Let's begin with a tryptophan. It sits on a strand of our target, a DUF861 domain-containing protein from Actinomycetota, and it shares the site with a second tryptophan, a few aliphatic side chains and a scattering of acidic ones. Our binder is a nanobody, numbered sequentially along its chain. Every structure and outcome you'll hear about is computed, so take each as a reasonable guess that no experiment has checked.

Here is the target: MSSRILWSSGTLEHESLPDGQVREGSPTTAVWEAPVADLSCGLWEHTVGVSTDVESAEIFVVLSGRARIEIEGQDPLEVGPGDVVELAAGARTVWHVSQTLRKFWVMP

And here is the starting nanobody: EVQLVESGGGLVQPGGSLRLSCAASGRTSSINNMGWYRQAPGKGRELVAGIIIPGGSTGYADSVKGRFTISRDNAKNTLYLQMNSLRPEDTAVYYCAFSRIKYFMTRPSLYSYWGQGTLVTVSS

The two are predicted to dock like this:
Amino acid sequence: MSSRILWSSGTLEHESLPDGQVREGSPTTAVWEAPVADLSCGLWEHTVGVSTDVESAEIFVVLSGRARIEIEGQDPLEVGPGDVVELAAGARTVWHVSQTLRKFWVMP
Amino acid sequence: EVQLVESGGGLVQPGGSLRLSCAASGRTSSINNMGWYRQAPGKGRELVAGIIIPGGSTGYADSVKGRFTISRDNAKNTLYLQMNSLRPEDTAVYYCAFSRIKYFMTRPSLYSYWGQGTLVTVSS
Repeated sequence: MSSRILWSSGTLEHESLPDGQVREGSPTTAVWEAPVADLSCGLWEHTVGVSTDVESAEIFVVLSGRARIEIEGQDPLEVGPGDVVELAAGARTVWHVSQTLRKFWVMP
Repeated sequence: EVQLVESGGGLVQPGGSLRLSCAASGRTSSINNMGWYRQAPGKGRELVAGIIIPGGSTGYADSVKGRFTISRDNAKNTLYLQMNSLRPEDTAVYYCAFSRIKYFMTRPSLYSYWGQGTLVTVSS
């Protein structure tokens, strides 16, 4: 195995979200999974709009964009470039994306 | 490794019903996304229905909404597709597919585990 670049800047292929996850607008999302053995990590991107989710355990760093993340049972998070965030498994979230947000995520 | 085996396909008349099953074995604890795909002759694989394990959110292709229902058995890692009001256009090989990725996605290349398929033929 050698050292290599896994991702450079570029566009991601987007898809519409399921109707049951969309609250406002017509946001789309994209996912890229890094081709790395024994590690679950990659990129995710969400265009402007409001969507809901139930989270898995994850940490992520925001690469670009801005959102307010409502989380059931706690104060919302305001996130932007450079923020490193942990999501607890089972968290019920509402993502209010005000600037198309791209993040690098890792699942344990 | 995860192995997926589909069953329940067959020949059925228009308006009929079938229930497809996908039995999973192996290391399934890290699976977060499950889907049913179909491939008609000369066409690419298309997502029919998907379920995201955290929260149980489901999505359906427009062509099957209200007729098909995806579900899973919590205890047995078995995925189901209940197909009602079948039409000739539903004729295809149906595949189940699993992924560790927790995000909604429809591209087949993002799913790591696939069954061998079960043929559904809807014809009078």

That tryptophan is the target's Trp105. The binder's Tyr103, in CDR3, rests against it and against target Val31, Trp44 and Lys103. Neighbouring CDR3 residues meet the target's glutamates, while CDR2 touches its Gln21 and Val54. I'll compare each design with the best so far, the incumbent.

The binder bearing M105S+R107K is predicted to outperform the starting design. In CDR3, Met105 only grazes the target's Glu15, whereas serine hydrogen-bonds to it. Arg107 pairs with target Glu13 and bonds to the Val31 backbone; lysine instead bonds to the Glu13 backbone and pairs with Glu15. Polar groups plausibly suit this acidic loop, though we can't divide the credit. This becomes the incumbent.

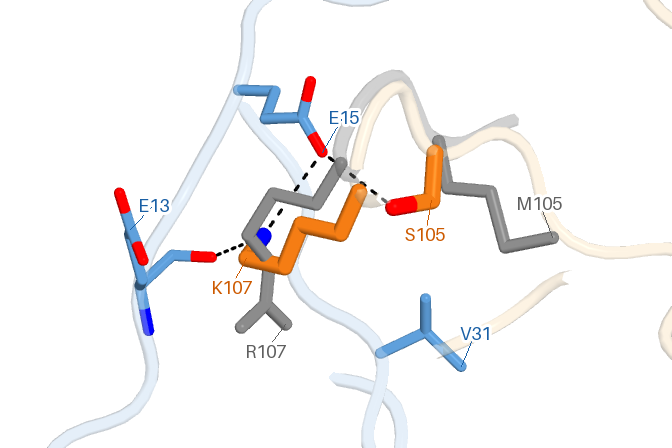
M105S+R107K near target Glu13, Glu15 and Val31, with old side chains in gray, new ones in orange and target residues in blue. In every panel, a dashed line is a polar contact in that particular model; the text counts only contacts that most of the models share.

Now, when it comes to Y103F, predicted binding stays about where it was. Removing the hydroxyl costs the hydrogen bonds to target Glu58 and Lys103, but the ring keeps its packing, which suggests that packing matters more. The incumbent stays.

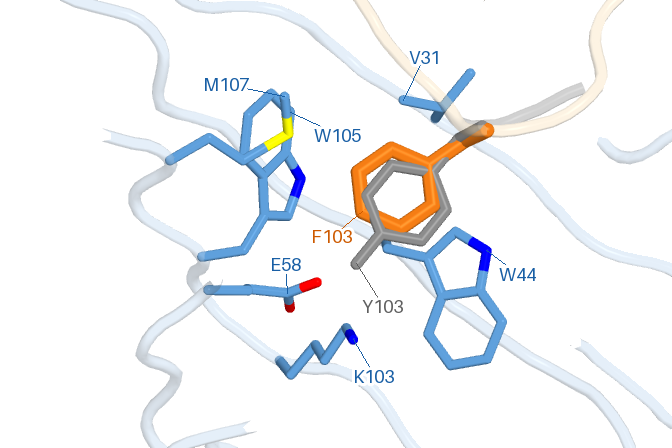
Y103F among target Val31, Trp44, Glu58, Lys103 and Trp105.

For I101L+K102P, the computed result is a loss relative to the incumbent. Leucine, like isoleucine, lies against target Glu33 and Trp105. Proline touches the target's Trp105 and Met107 but cannot replace the lysine's salt bridges to Asp53 and Glu55, and the binder's Arg100 also parts from target Glu33. Lost charge pairing is a likely cause, and we keep neither substitution.

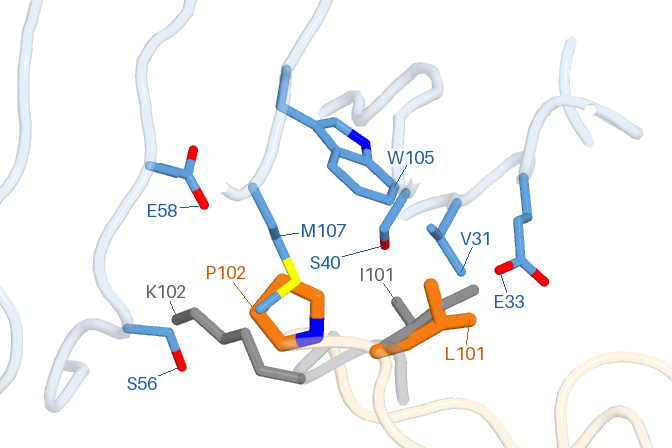
I101L+K102P with target Glu33, Ser56, Trp105 and Met107.

The binder bearing S57I+Y103F is expected to perform like the incumbent. In CDR2, isoleucine keeps the serine's contact with target Gln21 and reaches Pro18 as well, while phenylalanine again packs without the hydrogen bonds. The extra nonpolar contact brings no evident benefit, so the incumbent holds.

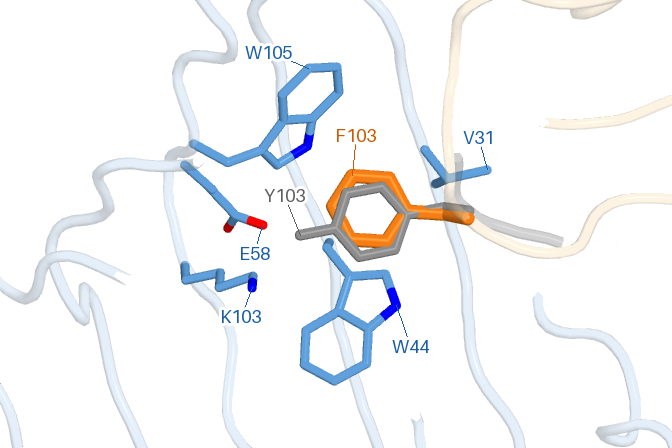
Y103F, from S57I+Y103F, beside target Val31, Trp44 and Trp105.

With P54D+Y103S, predicted binding gets far worse. The binder has no reliable placement, so I can't describe new contacts. We have replaced a CDR2 proline lying on target Val54 with a negative charge, near acidic residues, and removed the ring that lies against the target's tryptophans. Either could hurt, and both are dropped.

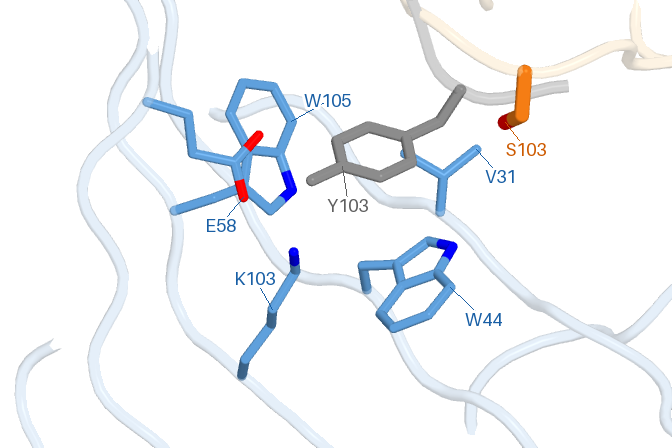
Y103S laid onto the earlier design's pose, with target Val31, Trp44 and Trp105.

We examine Y103N+L110F, and the modelled result is a large loss. Again the pose is uncertain. The binder's Leu110 only brushes target Val31 and Glu33, and a bulkier residue might not fit there. Still, this design and the previous one both put a small polar residue at binder position 103, so I suspect the missing ring. We keep the incumbent.

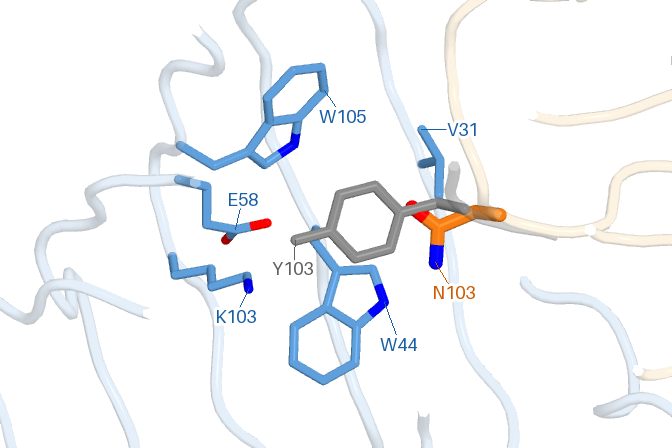
Y103N with target Val31, Trp44, Lys103 and Trp105.

The binder bearing R100S+Y103F is predicted to underperform the incumbent. Phenylalanine packs as before, but serine gives up the CDR3 arginine's salt bridge to target Glu33 and merely skims Met107. Since Y103F alone is neutral on this background, the loss points to R100S. The pair is set aside.

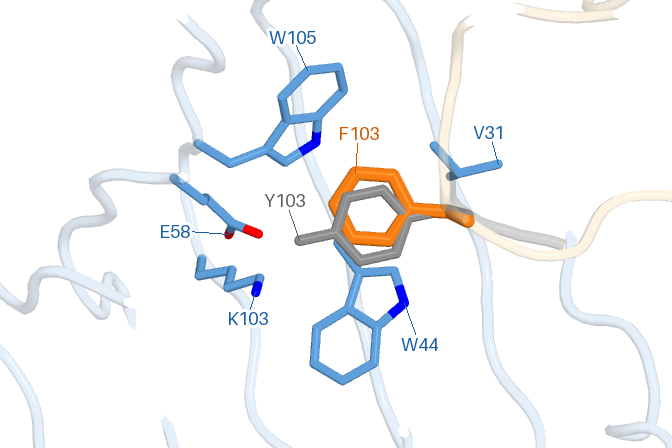
Y103F, from R100S+Y103F, against target Val31, Trp44 and Trp105.

When it comes to T106N, computed binding gets worse. The binder's Thr106 packs on target Glu15 and hydrogen-bonds to it through both backbone and side chain. Asparagine keeps the packing and the backbone bond but loses the side-chain bond. Apparently being polar isn't enough, and the donor has to sit in the right place. Threonine stays.

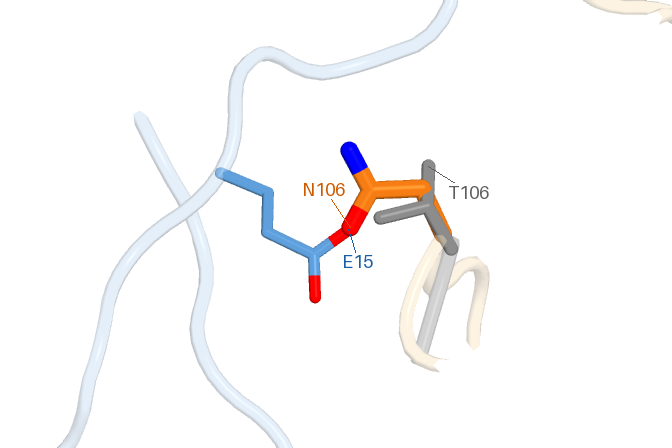
T106N next to target Glu15.

For P54I+K102A, the prediction is a loss against the incumbent. Isoleucine trades the proline's contact with target Val54 for Ser56, Ala89 and Gly90. Alanine hardly reaches the target, and the lysine's salt bridges to Asp53 and Glu55 vanish. The binder's Tyr103 picks up target Met107, but added packing seems not to cover the lost charge. Neither substitution is kept.

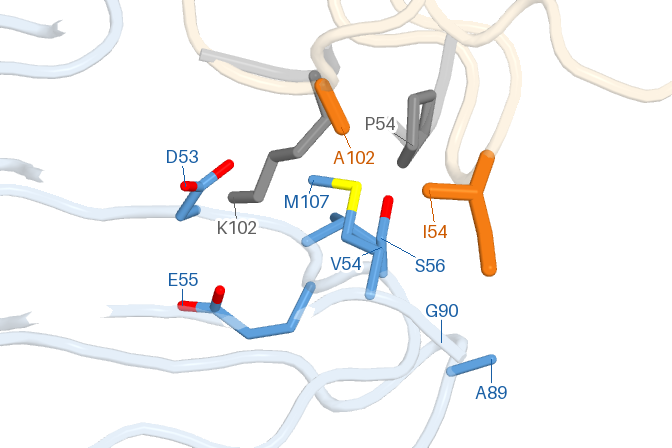
P54I+K102A near target Asp53, Val54, Glu55, Ser56 and Ala89.

The binder bearing I52K+F104Y is predicted to outperform the incumbent. In CDR2, Ile52 barely meets target Gln21, whereas lysine forms a salt bridge with Asp53. The binder's Lys102 leaves that aspartate for Glu58 and the Ser56 backbone, although this brings it near the target's like-charged Lys103. Tyrosine rests on target Pro18 just as phenylalanine does, and the binder's Arg100 loses its bridge to Glu33. Sharing the acidic patch between lysines may explain the gain, though neither substitution is tested alone. This is our new incumbent.

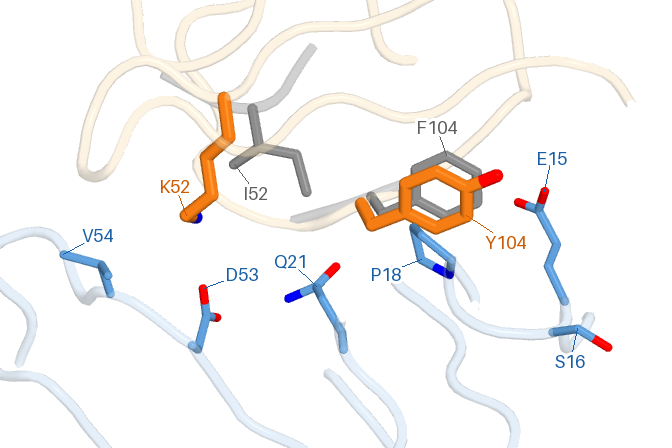
I52K+F104Y with target Pro18, Gln21, Asp53 and Val54.

Now, with I101L, predicted binding is about unchanged. Leucine keeps the isoleucine's contact with target Trp105 and loses Glu33, while the binder's Lys102 is no longer close to target Lys103. A similar aliphatic side chain seems acceptable here, but isoleucine remains.

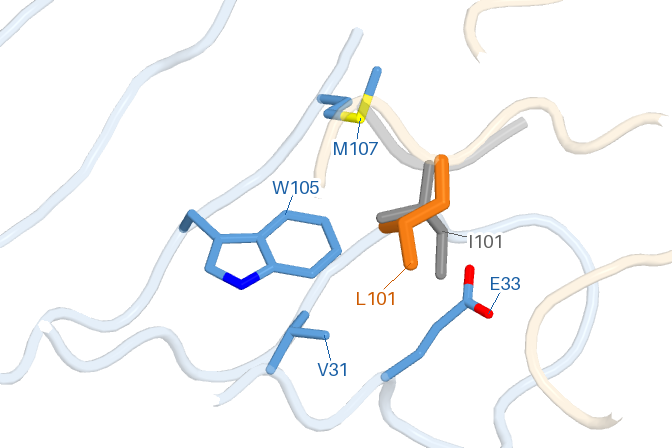
I101L beside target Val31, Glu33 and Trp105.

Examining K52Y+I101W, we find a large computed loss. Tyrosine touches target Gln21 and hydrogen-bonds to Asp53, but the salt bridge is gone. Tryptophan meets target Glu33 and Trp105, as isoleucine does. Some packing appears elsewhere, yet the binder's Asn32, in CDR1, loses its hydrogen bond to target Ser56, and framework Lys65 loses its bridge to Asp19. Perhaps the added bulk shifts the whole binder. We keep neither.

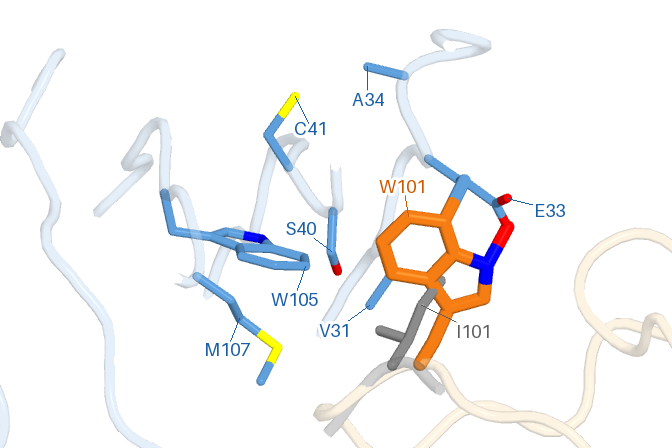
I101W, from K52Y+I101W, near target Glu33, Trp105 and Met107.

The binder bearing S105K+T106K is expected to fall far below the incumbent. The lysine at 105 packs on target Val31, and the one at 106 keeps the packing and backbone bond to Glu15. Both hydroxyl bonds to that glutamate disappear, with no salt bridge in exchange, and the binder's Lys102 lets go of the Ser56 backbone. So positive charge near an acid seems no substitute for a well-placed short donor. The incumbent stands.

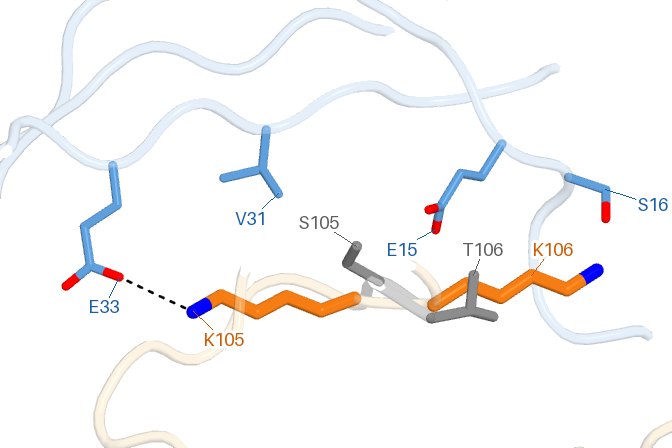
S105K+T106K with target Glu15, Ser16 and Val31.

When it comes to I101S+Y103F, modelled binding gets far worse. Serine hydrogen-bonds to target Glu33 but gives up the isoleucine's packing there and on Trp105. Phenylalanine lacks the tyrosine's hydrogen bonds and also loses touch with target Lys103, while the binder's Asn32 and Lys102 both lose their bonds to Ser56. Given the earlier tolerance of Y103F, I suspect the loss of nonpolar bulk at 101. This design is dropped.

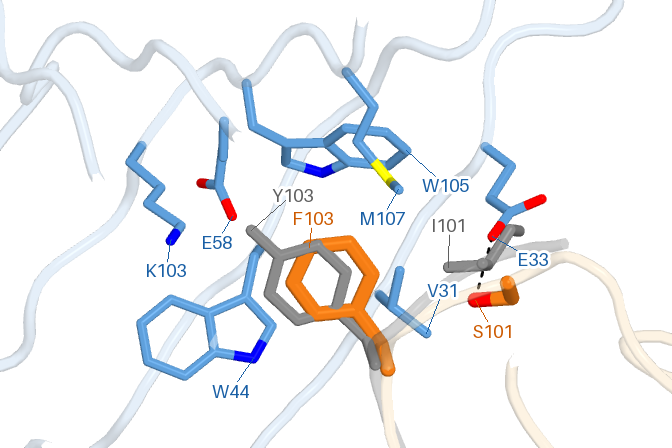
I101S+Y103F among target Glu33, Trp44, Lys103 and Trp105.

For Y103F alone, the predicted result is a gain over the incumbent. The hydroxyl's bonds go, but the ring keeps its packing partners and adds target Glu58. The binder's Lys52 gains a hydrogen bond to the Val54 backbone, its Lys102 is no longer near target Lys103, and its Ile101 leaves Trp105. This substitution is neutral before I52K+F104Y, so its value seems to depend on the surroundings. It also points to I101S as the trouble in the previous design. We carry Phe103 forward.

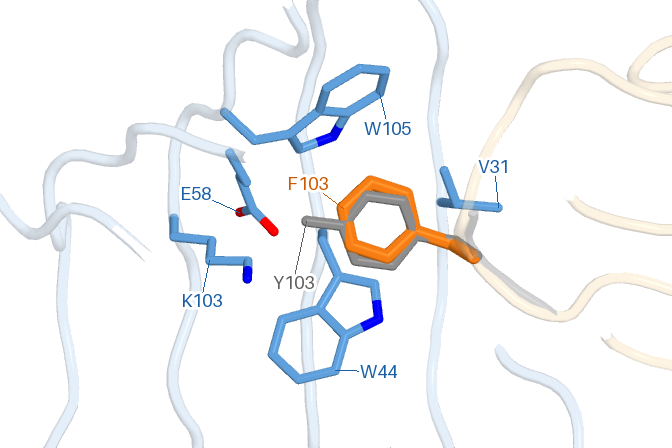
Y103F with target Val31, Trp44, Glu58, Lys103 and Trp105.

The binder bearing G55S+I101L is predicted to underperform the incumbent by a wide margin. In CDR2, serine presses on target Val54, which glycine hardly touches, and the binder's Lys52 loses its bond to that valine's backbone. Leucine contacts target Trp105 in place of Glu33, and the binder's Lys102 stops packing on Glu58. Since I101L is tolerated on the preceding incumbent, the loop may need its glycine, though that isn't isolated. Both are discarded.

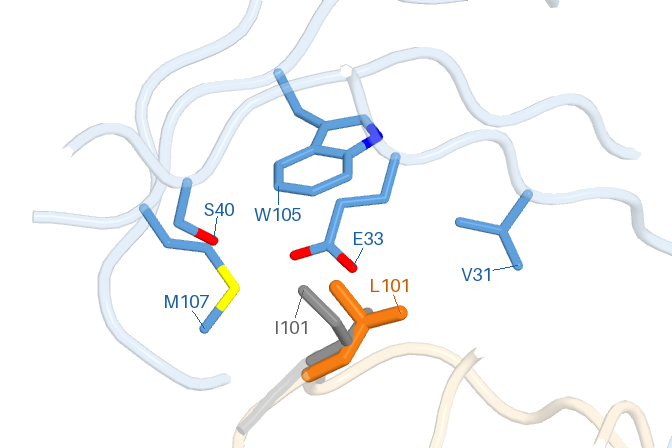
I101L, from G55S+I101L, near target Glu33, Trp105 and Met107.

And with G55S+K102P, predicted binding gets far worse. Serine again meets target Val54, and again the binder's Lys52 loses its backbone partner. Proline lies on target Trp105 and Met107, forfeiting the lysine's bridges to Glu55 and Glu58 and its bond to Ser56. Each substitution has appeared in another losing pair, so either may contribute. The incumbent stays.

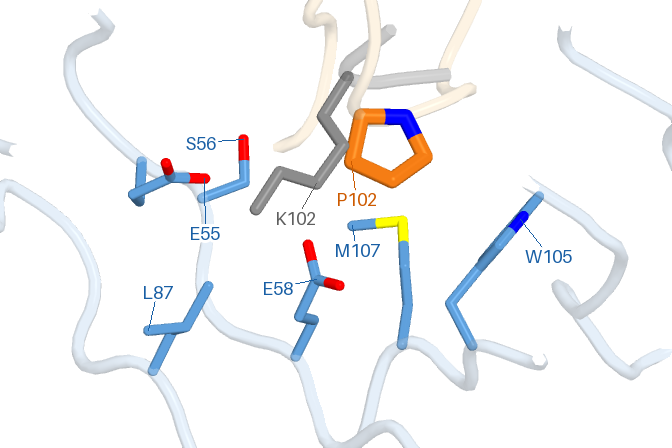
K102P, from G55S+K102P, with target Glu55, Ser56, Glu58, Trp105 and Met107.

So the best design overall carries I52K+Y103F+F104Y+M105S+R107K. It has a confidently modelled interface and is predicted to bind far better than the start.

Here is its sequence: EVQLVESGGGLVQPGGSLRLSCAASGRTSSINNMGWYRQAPGKGRELVAGIKIPGGSTGYADSVKGRFTISRDNAKNTLYLQMNSLRPEDTAVYYCAFSRIKFYSTKPSLYSYWGQGTLVTVSS

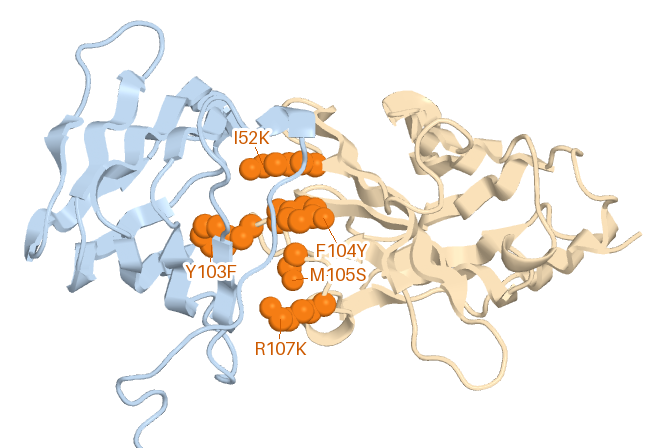
The whole final complex, with the target in pale blue, the binder in pale orange and the side chains that differ from the start as orange spheres.

What does this target want from a binder? The predictions favor an aromatic ring at binder position 103, against target Val31, Trp44 and Trp105, with phenylalanine preferred in the final setting. Beside it they favor a medium aliphatic side chain at 101 and a ring at 104, over target Pro18. They favor lysines at 52 and 102, facing the target's Asp53, Glu55 and Glu58, and short hydroxyl side chains at 105 and 106 for its Glu15, with lysine at 107 by Glu13.

They also favor leaving the binder's Pro54, Gly55 and Arg100 alone, although the arginine's salt bridge is absent from the final model. Most of this evidence comes from paired substitutions, so hold it loosely. But on these predictions, avoid small polar residues at 101 or 103, lysines in place of the hydroxyls at 105 and 106, and trading the lysines at 52 or 102 for packing alone.